Nanobody mutations against a barstar-domain protein: design notes

The surface of the target covered by the binder was a mixed one. Strand residues Val17, Phe19, Gln21 and Ile71 lay beside helix residues Leu14, Asp15, Phe35 and Arg38, and loops added Leu6, Arg9, Pro10, Val12, Phe13, Val22, Asp23, Pro24, Ile26 and Asn73. Much of it was greasy, with polar and charged groups at the edges. The target was a barstar domain-containing protein from Pseudomonadota; barstar itself is known as the inhibitor of the ribonuclease barnase. The binder was a nanobody. Both chains were numbered sequentially from their first residue, so binder numbers do not follow an antibody scheme.

Structures and binding outcomes alike came from computer prediction; nothing here was measured at the bench.

Target sequence: MNFRYLNERPHVFLDEVFFVQVDPGITDKTDLFNFYYRAMWFPGYFGFNWDAMYDFLCDISWIKKRRILIIHNGLPGMEVNDMGKYFSVLNDVCDSWNGKNHSLHDFQVYFDFTDKDVVEKFIVRK

Starting nanobody: QVQLQESGGGLVQPGGSLRLSCAASGSISSLNNIGWYRQAPGKQREQVATILKAGIELYADSVKGRFTISRDNAKNTVYLQMNSLKPEDTAVYYCNAVRYTKGGRTEQSWGQGTQVTVSS

Here is the predicted structure of the unmutated complex.
């Protein structure tokens, strides 16, 4: 399992971290894609679909900070199918970064501990 | 938009301590992050410490172990306890709050700043 939970504190300095606090008020995938586009400064050729989200989150060459923290203090309220795709993309992105030698970034995804069972249920079904 | 008011700045000798306060006009528990920046003359403003909505405290390397950020949600106030102060900590300290708005946009609020001078 690639995800971390907020009962574990990240041990990073401000100087090395780019953090994203995913808005739990997001209710559909279009909102989610727009959120990431703005919050992570995605280049303007971003395609606003799941494949593009995977590709861009596996790249992140436009951000200089070594540590990338994606933080969920509460889950987005998207429909079940889109929530499943979101968690699957994040999990696959983590696998991609963890499999690299000499990677540009340490990519870490955090969820609230109270959401652990929900999050892991979606991933196990893949 | 939240209004922010800093206090607690002043003149202190090296090795001394100060506690800065930032009083907010509204709930700080709903903010995505609230914290402190500083700006010395002729330098760019730099982030010193921030506390995230989830309670994660983040510090610049230059102040870790000496400065502590804390919040009191009931008083809508954030504090910066500054210990073991050095001349290089001399700056105007600004409170800053960030709130997410629709579509992943952010709204920032800034205080007026409070001067901290560390000099013998």
């Amino acid at each position: 399992m690639n995800f971390r939970y907020l009962n574990e504190r990240p041990h990073v300095f401000l100087d090395e971290v780019f953090f994203v606090q995913v808005d739990p008020g997001i209710t559909d995938k279009t909102d989610l894609f727009n959120f990431y586009y703005r919050a992570m400064w995605f280049p303007g050729y971003f395609g606003f679909n799941w494949d593009a989200m995977y590709d861009f989150l596996c790249d992140i060459s436009w951000i200089k900070k070594r540590r990338i923290l994606i933080i969920h203090n509460g889950l987005p309220g998207m429909e079940v199918n889109d929530m499943g795709k979101y968690f699957s993309v994040l999990n696959d992105v983590c696998d991609s970064w963890n499999g690299k030698n000499h990677s540009l970034h340490d990519f870490q995804v955090y969820f609230d501990f109270t959401d652990k069972d929900v999050v892991e249920k979606f991933i196990v079904r893949k | 938009q939240v209004q922010l008011q800093e206090s607690g700045g002043g003149l202190v000798q090296p090795g001394g301590s100060l506690r800065l306060s930032c009083a907010a006009s509204g709930s700080i528990s709903s903010l995505n992050n609230i914290g402190w920046y500083r700006q010395a003359p002729g330098k760019q403003r730099e982030q010193v410490a921030t506390i995230l909505k989830a309670g994660i405290e983040l510090y610049a390397d230059s102040v870790k172990g000496r400065f502590t950020i804390s919040r009191d949600n009931a008083k809508n106030t954030v504090y910066l306890q500054m210990n073991s102060l050095k001349p290089e900590d001399t700056a105007v300290y600004y409170c800053n709050a960030v709130r997410y708005t629709k579509g992943g946009r952010t709204e920032q609020s800034w205080g007026q700043g409070t001067q901290v001078t560390v000099s013998s």

In the starting model, CDR2 of the binder covered the greasy area: Leu52 lay on target Phe19 and Gln21, Ile56 on Leu6, Pro10 and Ile71, and Leu58 on Leu14 and Phe19. CDR1 met target Gln21 through Asn32 and Asn33. In CDR3, Tyr100 rested on Gln21 and Phe35, while Arg105 sat close to Arg38, a residue of the same charge. This was the first current lead.

The first design carried two mutations, asparagine 32 to tyrosine in CDR1 and isoleucine 56 to glycine in CDR2. Judged against the current lead, its predicted hold on the target was much looser, so the lead stayed. Binder Asn32 had bonded to target Gln21 through its backbone, and Ile56 had covered Leu6, Pro10 and Ile71. The new model was too uncertain to supply replacement contacts. Glycine has no side chain to cover a greasy patch, which may have contributed, but the two changes were not separated.

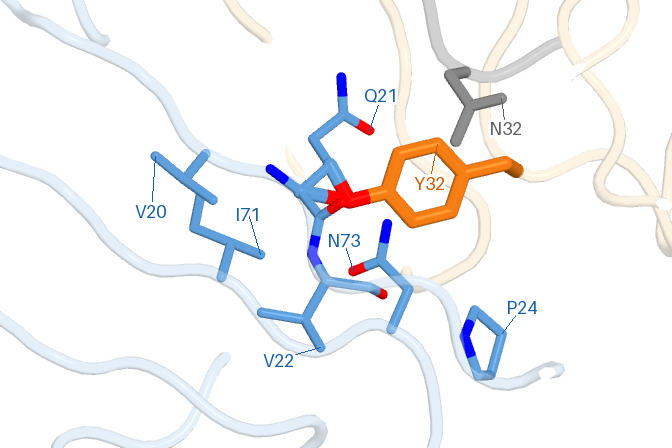
Asparagine 32 to tyrosine, old side chain gray and new one orange, with target residues including Gln21, Val22 and Ile71 in blue. Dashes in these pictures mark polar contacts in a single prediction; only those that persist from model to model count as bonds in the text.

The next design had one mutation, tyrosine 100 to phenylalanine in CDR3. Its predicted binding affinity declined sharply, and the lead was kept. Tyr100 had lain against target Gln21 and Phe35. The mutation removed only a hydroxyl group, and the model gave no reliable placement for the new ring. The old contacts showed no hydrogen bond from that hydroxyl, so they did not explain so large a loss.

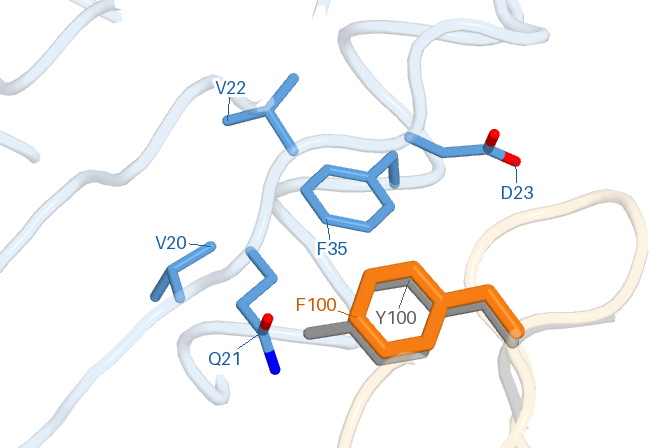
Tyrosine 100 to phenylalanine, shown with target residues Gln21, Val22, Asp23 and Phe35.

Two mutations followed together: tyrosine 59 to valine, at the end of CDR2, and glycine 104 to serine in CDR3. For binding to the target, the pair was predicted to be beneficial, and this design became the current lead. Position 59 kept its backbone-to-backbone hydrogen bond with target Leu14. Gly104 had made only light contact with Phe35 and Arg38; Ser104 hydrogen-bonded to Asp23 and lay against Asp23 and Phe35. Binder Tyr100 also reached Asp23, while Asn33 lost its hydrogen bond to Gln21. Serine's polar side chain probably suited the acidic Asp23, though valine's share remained unknown.

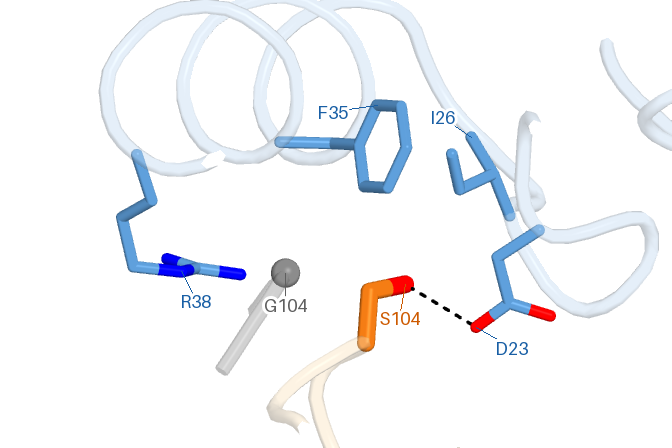
Glycine 104 to serine, shown with target residues Asp23, Ile26, Phe35 and Arg38.

The next design combined asparagine 33 to glutamine in CDR1 with arginine 105 to tryptophan in CDR3. Its affinity for the target was estimated to be lower than that of the current lead, which was retained. Gln33 now lay on target Phe19, which Asn33 had only grazed, and Trp105 covered Phe35 as well as Arg38. Binder Ile56 also gained contact with Leu6 and Ile71. Against that, Tyr100 lost its hydrogen bond to the backbone of Gln21 and its contact with Asp23, and Gly103 lost its backbone hydrogen bond to Arg38. Those losses may have outweighed the added surface, but the pair did not show which mutation caused them.

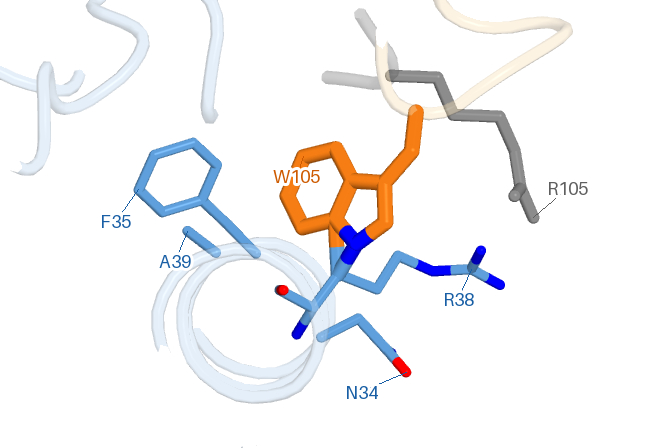
Arginine 105 to tryptophan, shown with target residues Asn34, Phe35, Arg38 and Ala39.

Isoleucine 56 to leucine and tyrosine 100 to phenylalanine were then introduced together. With both in place, the predicted affinity of the binder for the target fell steeply, and the lead did not change. In that lead, Ile56 rested on target Pro10, while Tyr100 hydrogen-bonded to the backbone of Gln21 and lay against Asp23 and Phe35. Neither replacement was placed reliably. Phenylalanine lacks the hydroxyl needed for that hydrogen bond, a possible part of the loss, but leucine's contribution could not be separated from it.

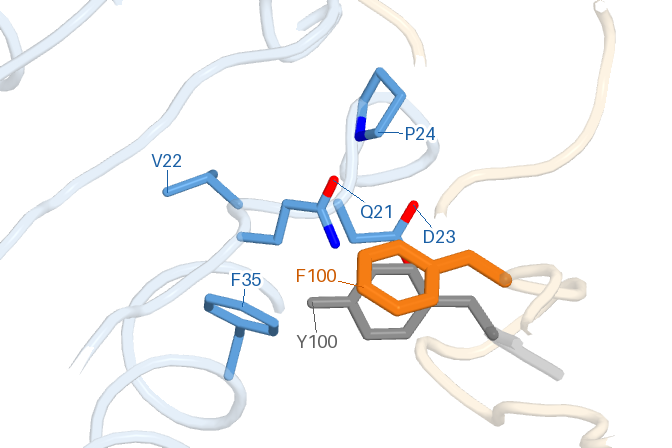
Tyrosine 100 to phenylalanine in the design that also changed position 56, shown with target residues Gln21, Asp23 and Phe35.

A single CDR2 mutation came next, alanine 54 to valine. Judged against the current lead, the variant's modelled hold on the target was far looser, and it was not carried forward. Ala54 had rested on target Leu6, and the model could not settle on a pose for valine there. Valine is just as greasy but bulkier, so a shortage of room was the likelier problem.

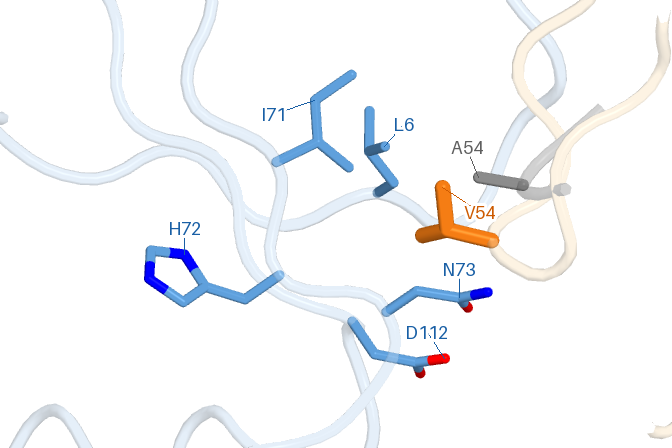
Alanine 54 to valine, shown with target residues Leu6, Ile71 and Asn73.

Alanine 54 to serine was next paired with serine 104 to alanine. For this variant, the predicted binding affinity declined, though not drastically, and the lead stood. Ser54 kept contact with target Leu6 and added Asn73. Ala104 lay on Phe35, Arg38 and Ala39 but lost the hydrogen bond to Asp23. Elsewhere, binder Asn33 regained Gln21 and touched Phe19, and Ile56 reached Leu6, while Tyr100 lost its contacts with Gln21, Asp23 and Phe35. Alanine cannot make the side-chain hydrogen bond that serine made, which may account for part of the decline; the effect of Ser54 was not isolated.

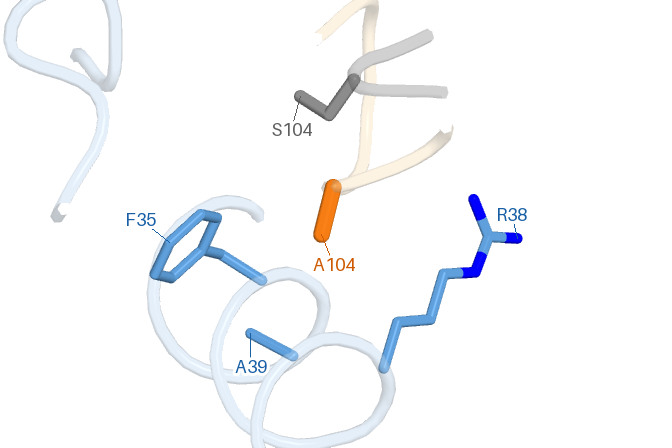
Serine 104 to alanine, with the old binder laid onto the new pose, beside target residues Phe35, Arg38 and Ala39.

The following design changed leucine 58 to aspartate in CDR2. For binding to the target, the mutation was predicted to be strongly detrimental, and the lead remained. Leu58 had been surrounded by target Val12, Leu14, Val17 and Phe19, and no dependable pose emerged for Asp58. A negative charge among four greasy residues was the probable cause.

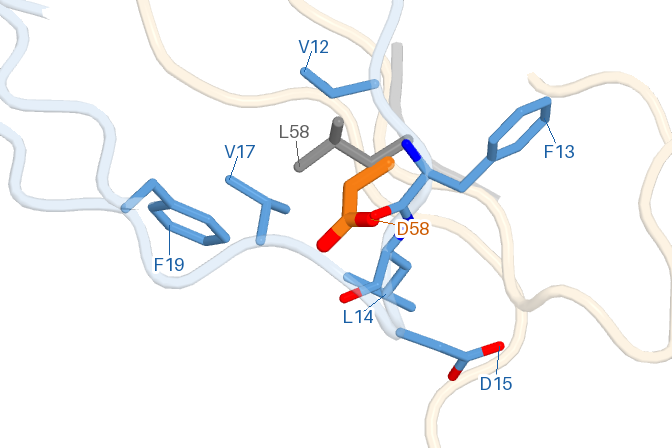
Leucine 58 to aspartate, the variant laid onto the earlier design's pose, beside target residues Val12, Leu14, Val17 and Phe19.

Leucine 52 to aspartate, also in CDR2, was modelled next. The variant's affinity for the target was estimated to be far lower than that of the current lead, which was kept. Leu52 had covered target Phe19 and Gln21; the placement of Asp52 was uncertain. Aspartate is charged and a poor match for the ring of Phe19, which probably mattered.

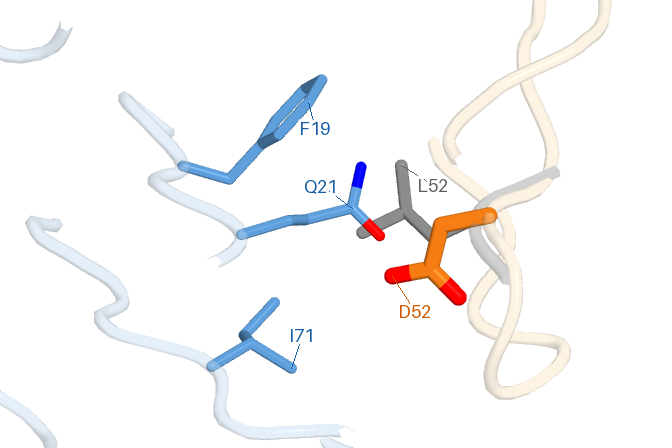
Leucine 52 to aspartate, the variant laid onto the earlier design's pose, beside target residues Phe19, Gln21 and Ile71.

Isoleucine 56 to proline was then combined with leucine 58 to tyrosine. With these mutations introduced, the computed affinity of the binder for the target fell heavily, and the lead was unchanged. Ile56 had rested on target Pro10, and Leu58 on Val12, Leu14, Val17 and Phe19. Neither new residue had a trustworthy pose. Tyrosine is larger and more polar than leucine and may have fitted the greasy site badly, but proline was changed in alongside it.

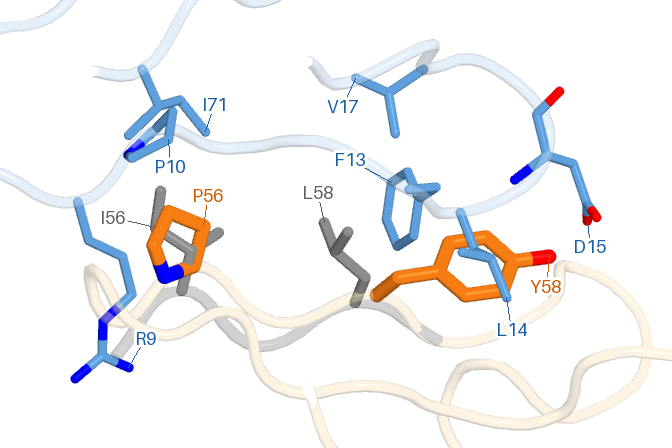
Isoleucine 56 to proline and leucine 58 to tyrosine, the variant laid onto the earlier design's pose, beside target residues Pro10, Leu14 and Val17.

The next pair was asparagine 33 to tyrosine and leucine 58 to threonine. Judged against the current lead, the double variant's expected hold on the target was much looser, so it was set aside. Asn33 had made only light contact with target Phe19 and Gln21, whereas Leu58 had been well buried against Val12, Leu14, Val17 and Phe19. Threonine is smaller and more polar than leucine, so lost greasy contact was a plausible cause, with the part played by Tyr33 unresolved.

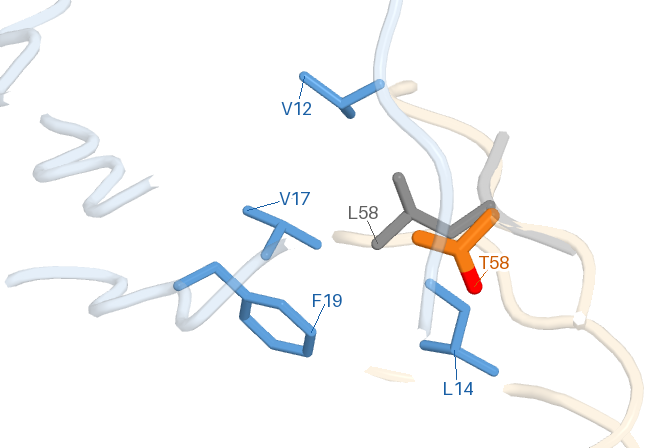
Leucine 58 to threonine, the variant laid onto the earlier design's pose, beside target residues Val12, Leu14, Val17 and Phe19.

Alanine 54 to isoleucine and isoleucine 56 to tyrosine were tried together in CDR2. For this variant, the predicted binding affinity declined sharply, and the lead held its place. Ala54 had touched target Leu6, and Ile56 had touched Pro10; the model could not position either replacement with confidence. Both new side chains were larger, so crowding was a reasonable suspicion, though the blame could not be divided.

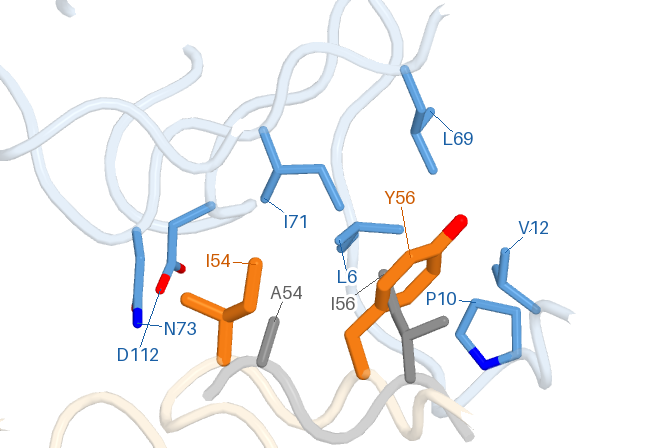
Alanine 54 to isoleucine and isoleucine 56 to tyrosine, shown with target residues Leu6, Pro10, Ile71 and Asn73.

Arginine 105 to tryptophan was now made alone. For binding to the target, it was predicted to be strongly detrimental, and the lead was retained. Trp105 still lay on target Arg38 and removed the like charge beside it. Binder Asn33 even regained a hydrogen bond to Gln21. However, Tyr100 lost its hydrogen bond to the backbone of Gln21 and its contact with Asp23, and Ser104 lost its hydrogen bond to Asp23. The harm therefore seemed to come through neighboring CDR3 residues rather than at position 105 itself.

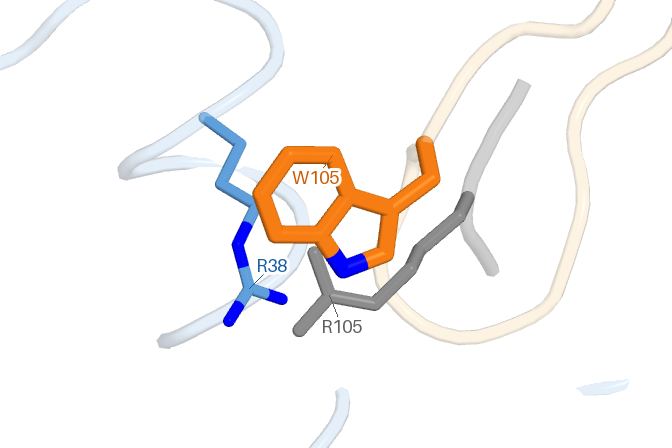
Arginine 105 to tryptophan, shown with target residue Arg38.

The next design joined asparagine 32 to isoleucine in CDR1 with tyrosine 100 to phenylalanine in CDR3. Its affinity for the target was estimated to be far higher than that of the current lead, and it took over that role. Ile32 kept the backbone hydrogen bond to target Gln21. Phe100 gave up the hydroxyl's bond to the backbone of Gln21 but lay on Val22, Asp23 and Phe35. Its apolar ring probably suited Val22 and Phe35. Phenylalanine had failed twice at this position with Asn32 present, so the combination may have mattered; isoleucine 32 was not tested alone.

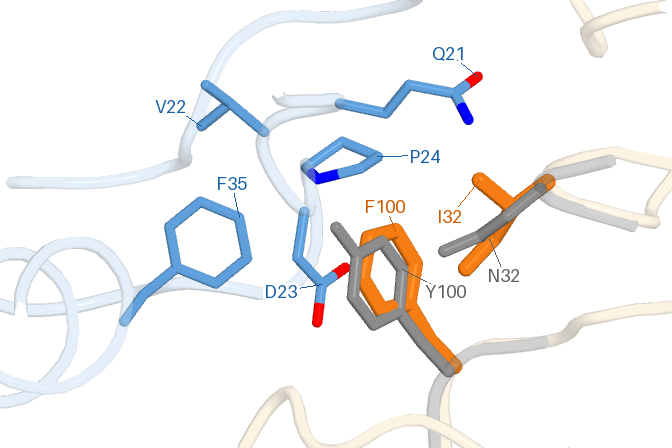
Asparagine 32 to isoleucine and tyrosine 100 to phenylalanine, shown with target residues Gln21, Val22, Asp23 and Phe35.

Arginine 105 to tryptophan was repeated on this new lead. With it introduced, the predicted affinity of the binder for the target held steady, and the mutation was not adopted. Trp105 again covered target Arg38, and binder Ala54 gained contact with Asn73. This time no listed contacts were lost around position 100, where the tyrosine hydrogen bond was already gone, which may be why the swap did no harm.

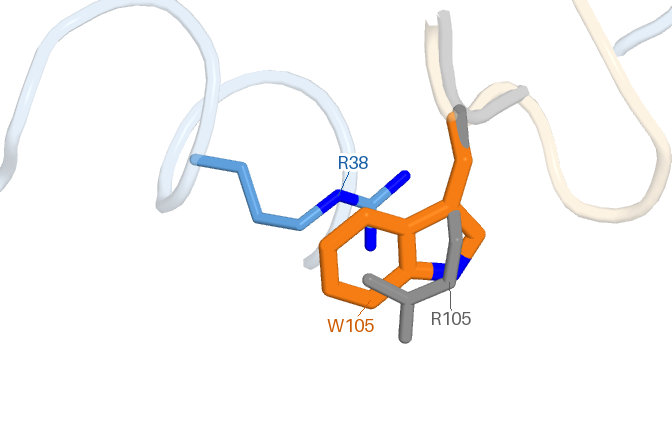
Arginine 105 to tryptophan on the updated lead, shown with target residue Arg38.

Asparagine 33 to glutamine was then made alone. Judged against the current lead, the variant's predicted hold on the target was firmer, and it became the new lead. Asn33 had only brushed target Gln21; Gln33 hydrogen-bonded to it and also lay on Phe19. Binder Arg105 lost its packing against Arg38. Glutamine's extra length probably helped it reach both strand residues while keeping a polar end.

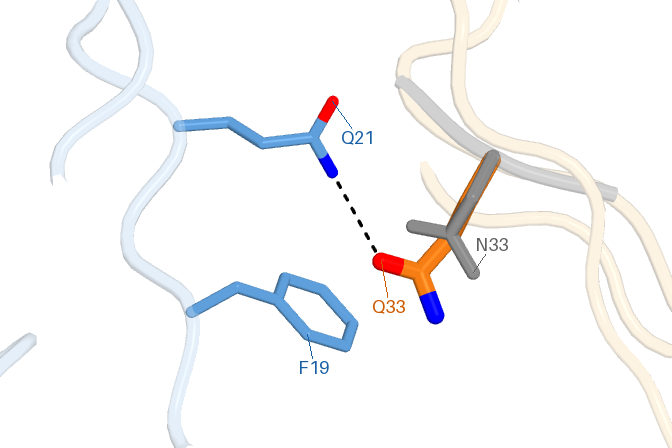
Asparagine 33 to glutamine, shown with target residues Phe19 and Gln21.

Leucine 52 to tryptophan followed in CDR2. For this variant, the predicted binding affinity declined sharply, and the lead stayed as it was. Leu52 had covered target Phe19 and Gln21, and Trp52 had no reliable pose. Tryptophan is greasy enough for the site, so its bulk was the likelier difficulty.

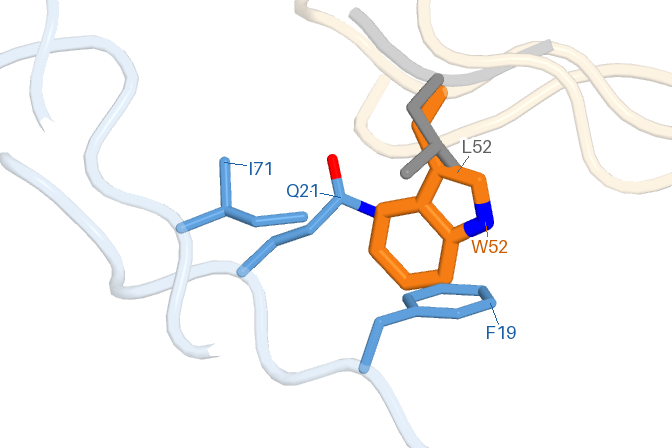
Leucine 52 to tryptophan, the variant laid onto the earlier design's pose, beside target residues Phe19, Gln21 and Ile71.

The best design overall was therefore the one that had gained glutamine 33. It differed from the start by isoleucine 32, glutamine 33, valine 59, phenylalanine 100 and serine 104, and its predicted binding was far stronger, with an interface modelled confidently.

Final nanobody: QVQLQESGGGLVQPGGSLRLSCAASGSISSLIQIGWYRQAPGKQREQVATILKAGIELVADSVKGRFTISRDNAKNTVYLQMNSLKPEDTAVYYCNAVRFTKGSRTEQSWGQGTQVTVSS

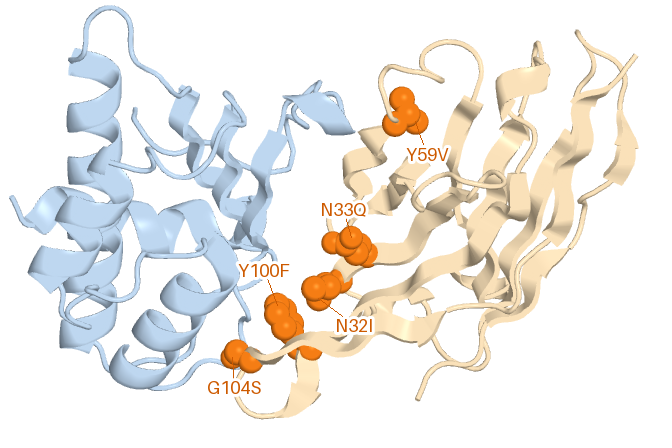
The whole final complex, target pale blue and binder pale orange, with the side chains that differ from the start as orange spheres.

Taken together, the predictions favored a binder whose CDR2 stays greasy and closely fitted. Leucine 58, among target Val12, Leu14, Val17 and Phe19, should remain; aspartate failed alone, and tyrosine and threonine failed in pairs. Leucine 52, over Phe19 and Gln21, tolerated neither charge nor tryptophan's bulk. Position 54 favored small alanine: valine failed alone, isoleucine failed in a pair, and serine was never isolated. Isoleucine 56 is best kept, although glycine, leucine, proline and tyrosine were each tried only beside another change.

Around the polar edge, position 33 wants a side chain long enough to reach Phe19 and polar enough to bond Gln21, as glutamine did. Serine 104 offers a hydrogen bond to Asp23, though its benefit was only seen alongside valine 59. Phenylalanine 100 suits Val22 and Phe35 in company with isoleucine 32, and should not be assumed to work without it. Replacing arginine 105 with tryptophan brought no gain, despite removing a like charge near Arg38. The things to avoid are charge in the greasy center, extra bulk in CDR2, and changes that disturb the CDR3 contacts with Gln21 and Asp23 without replacing them.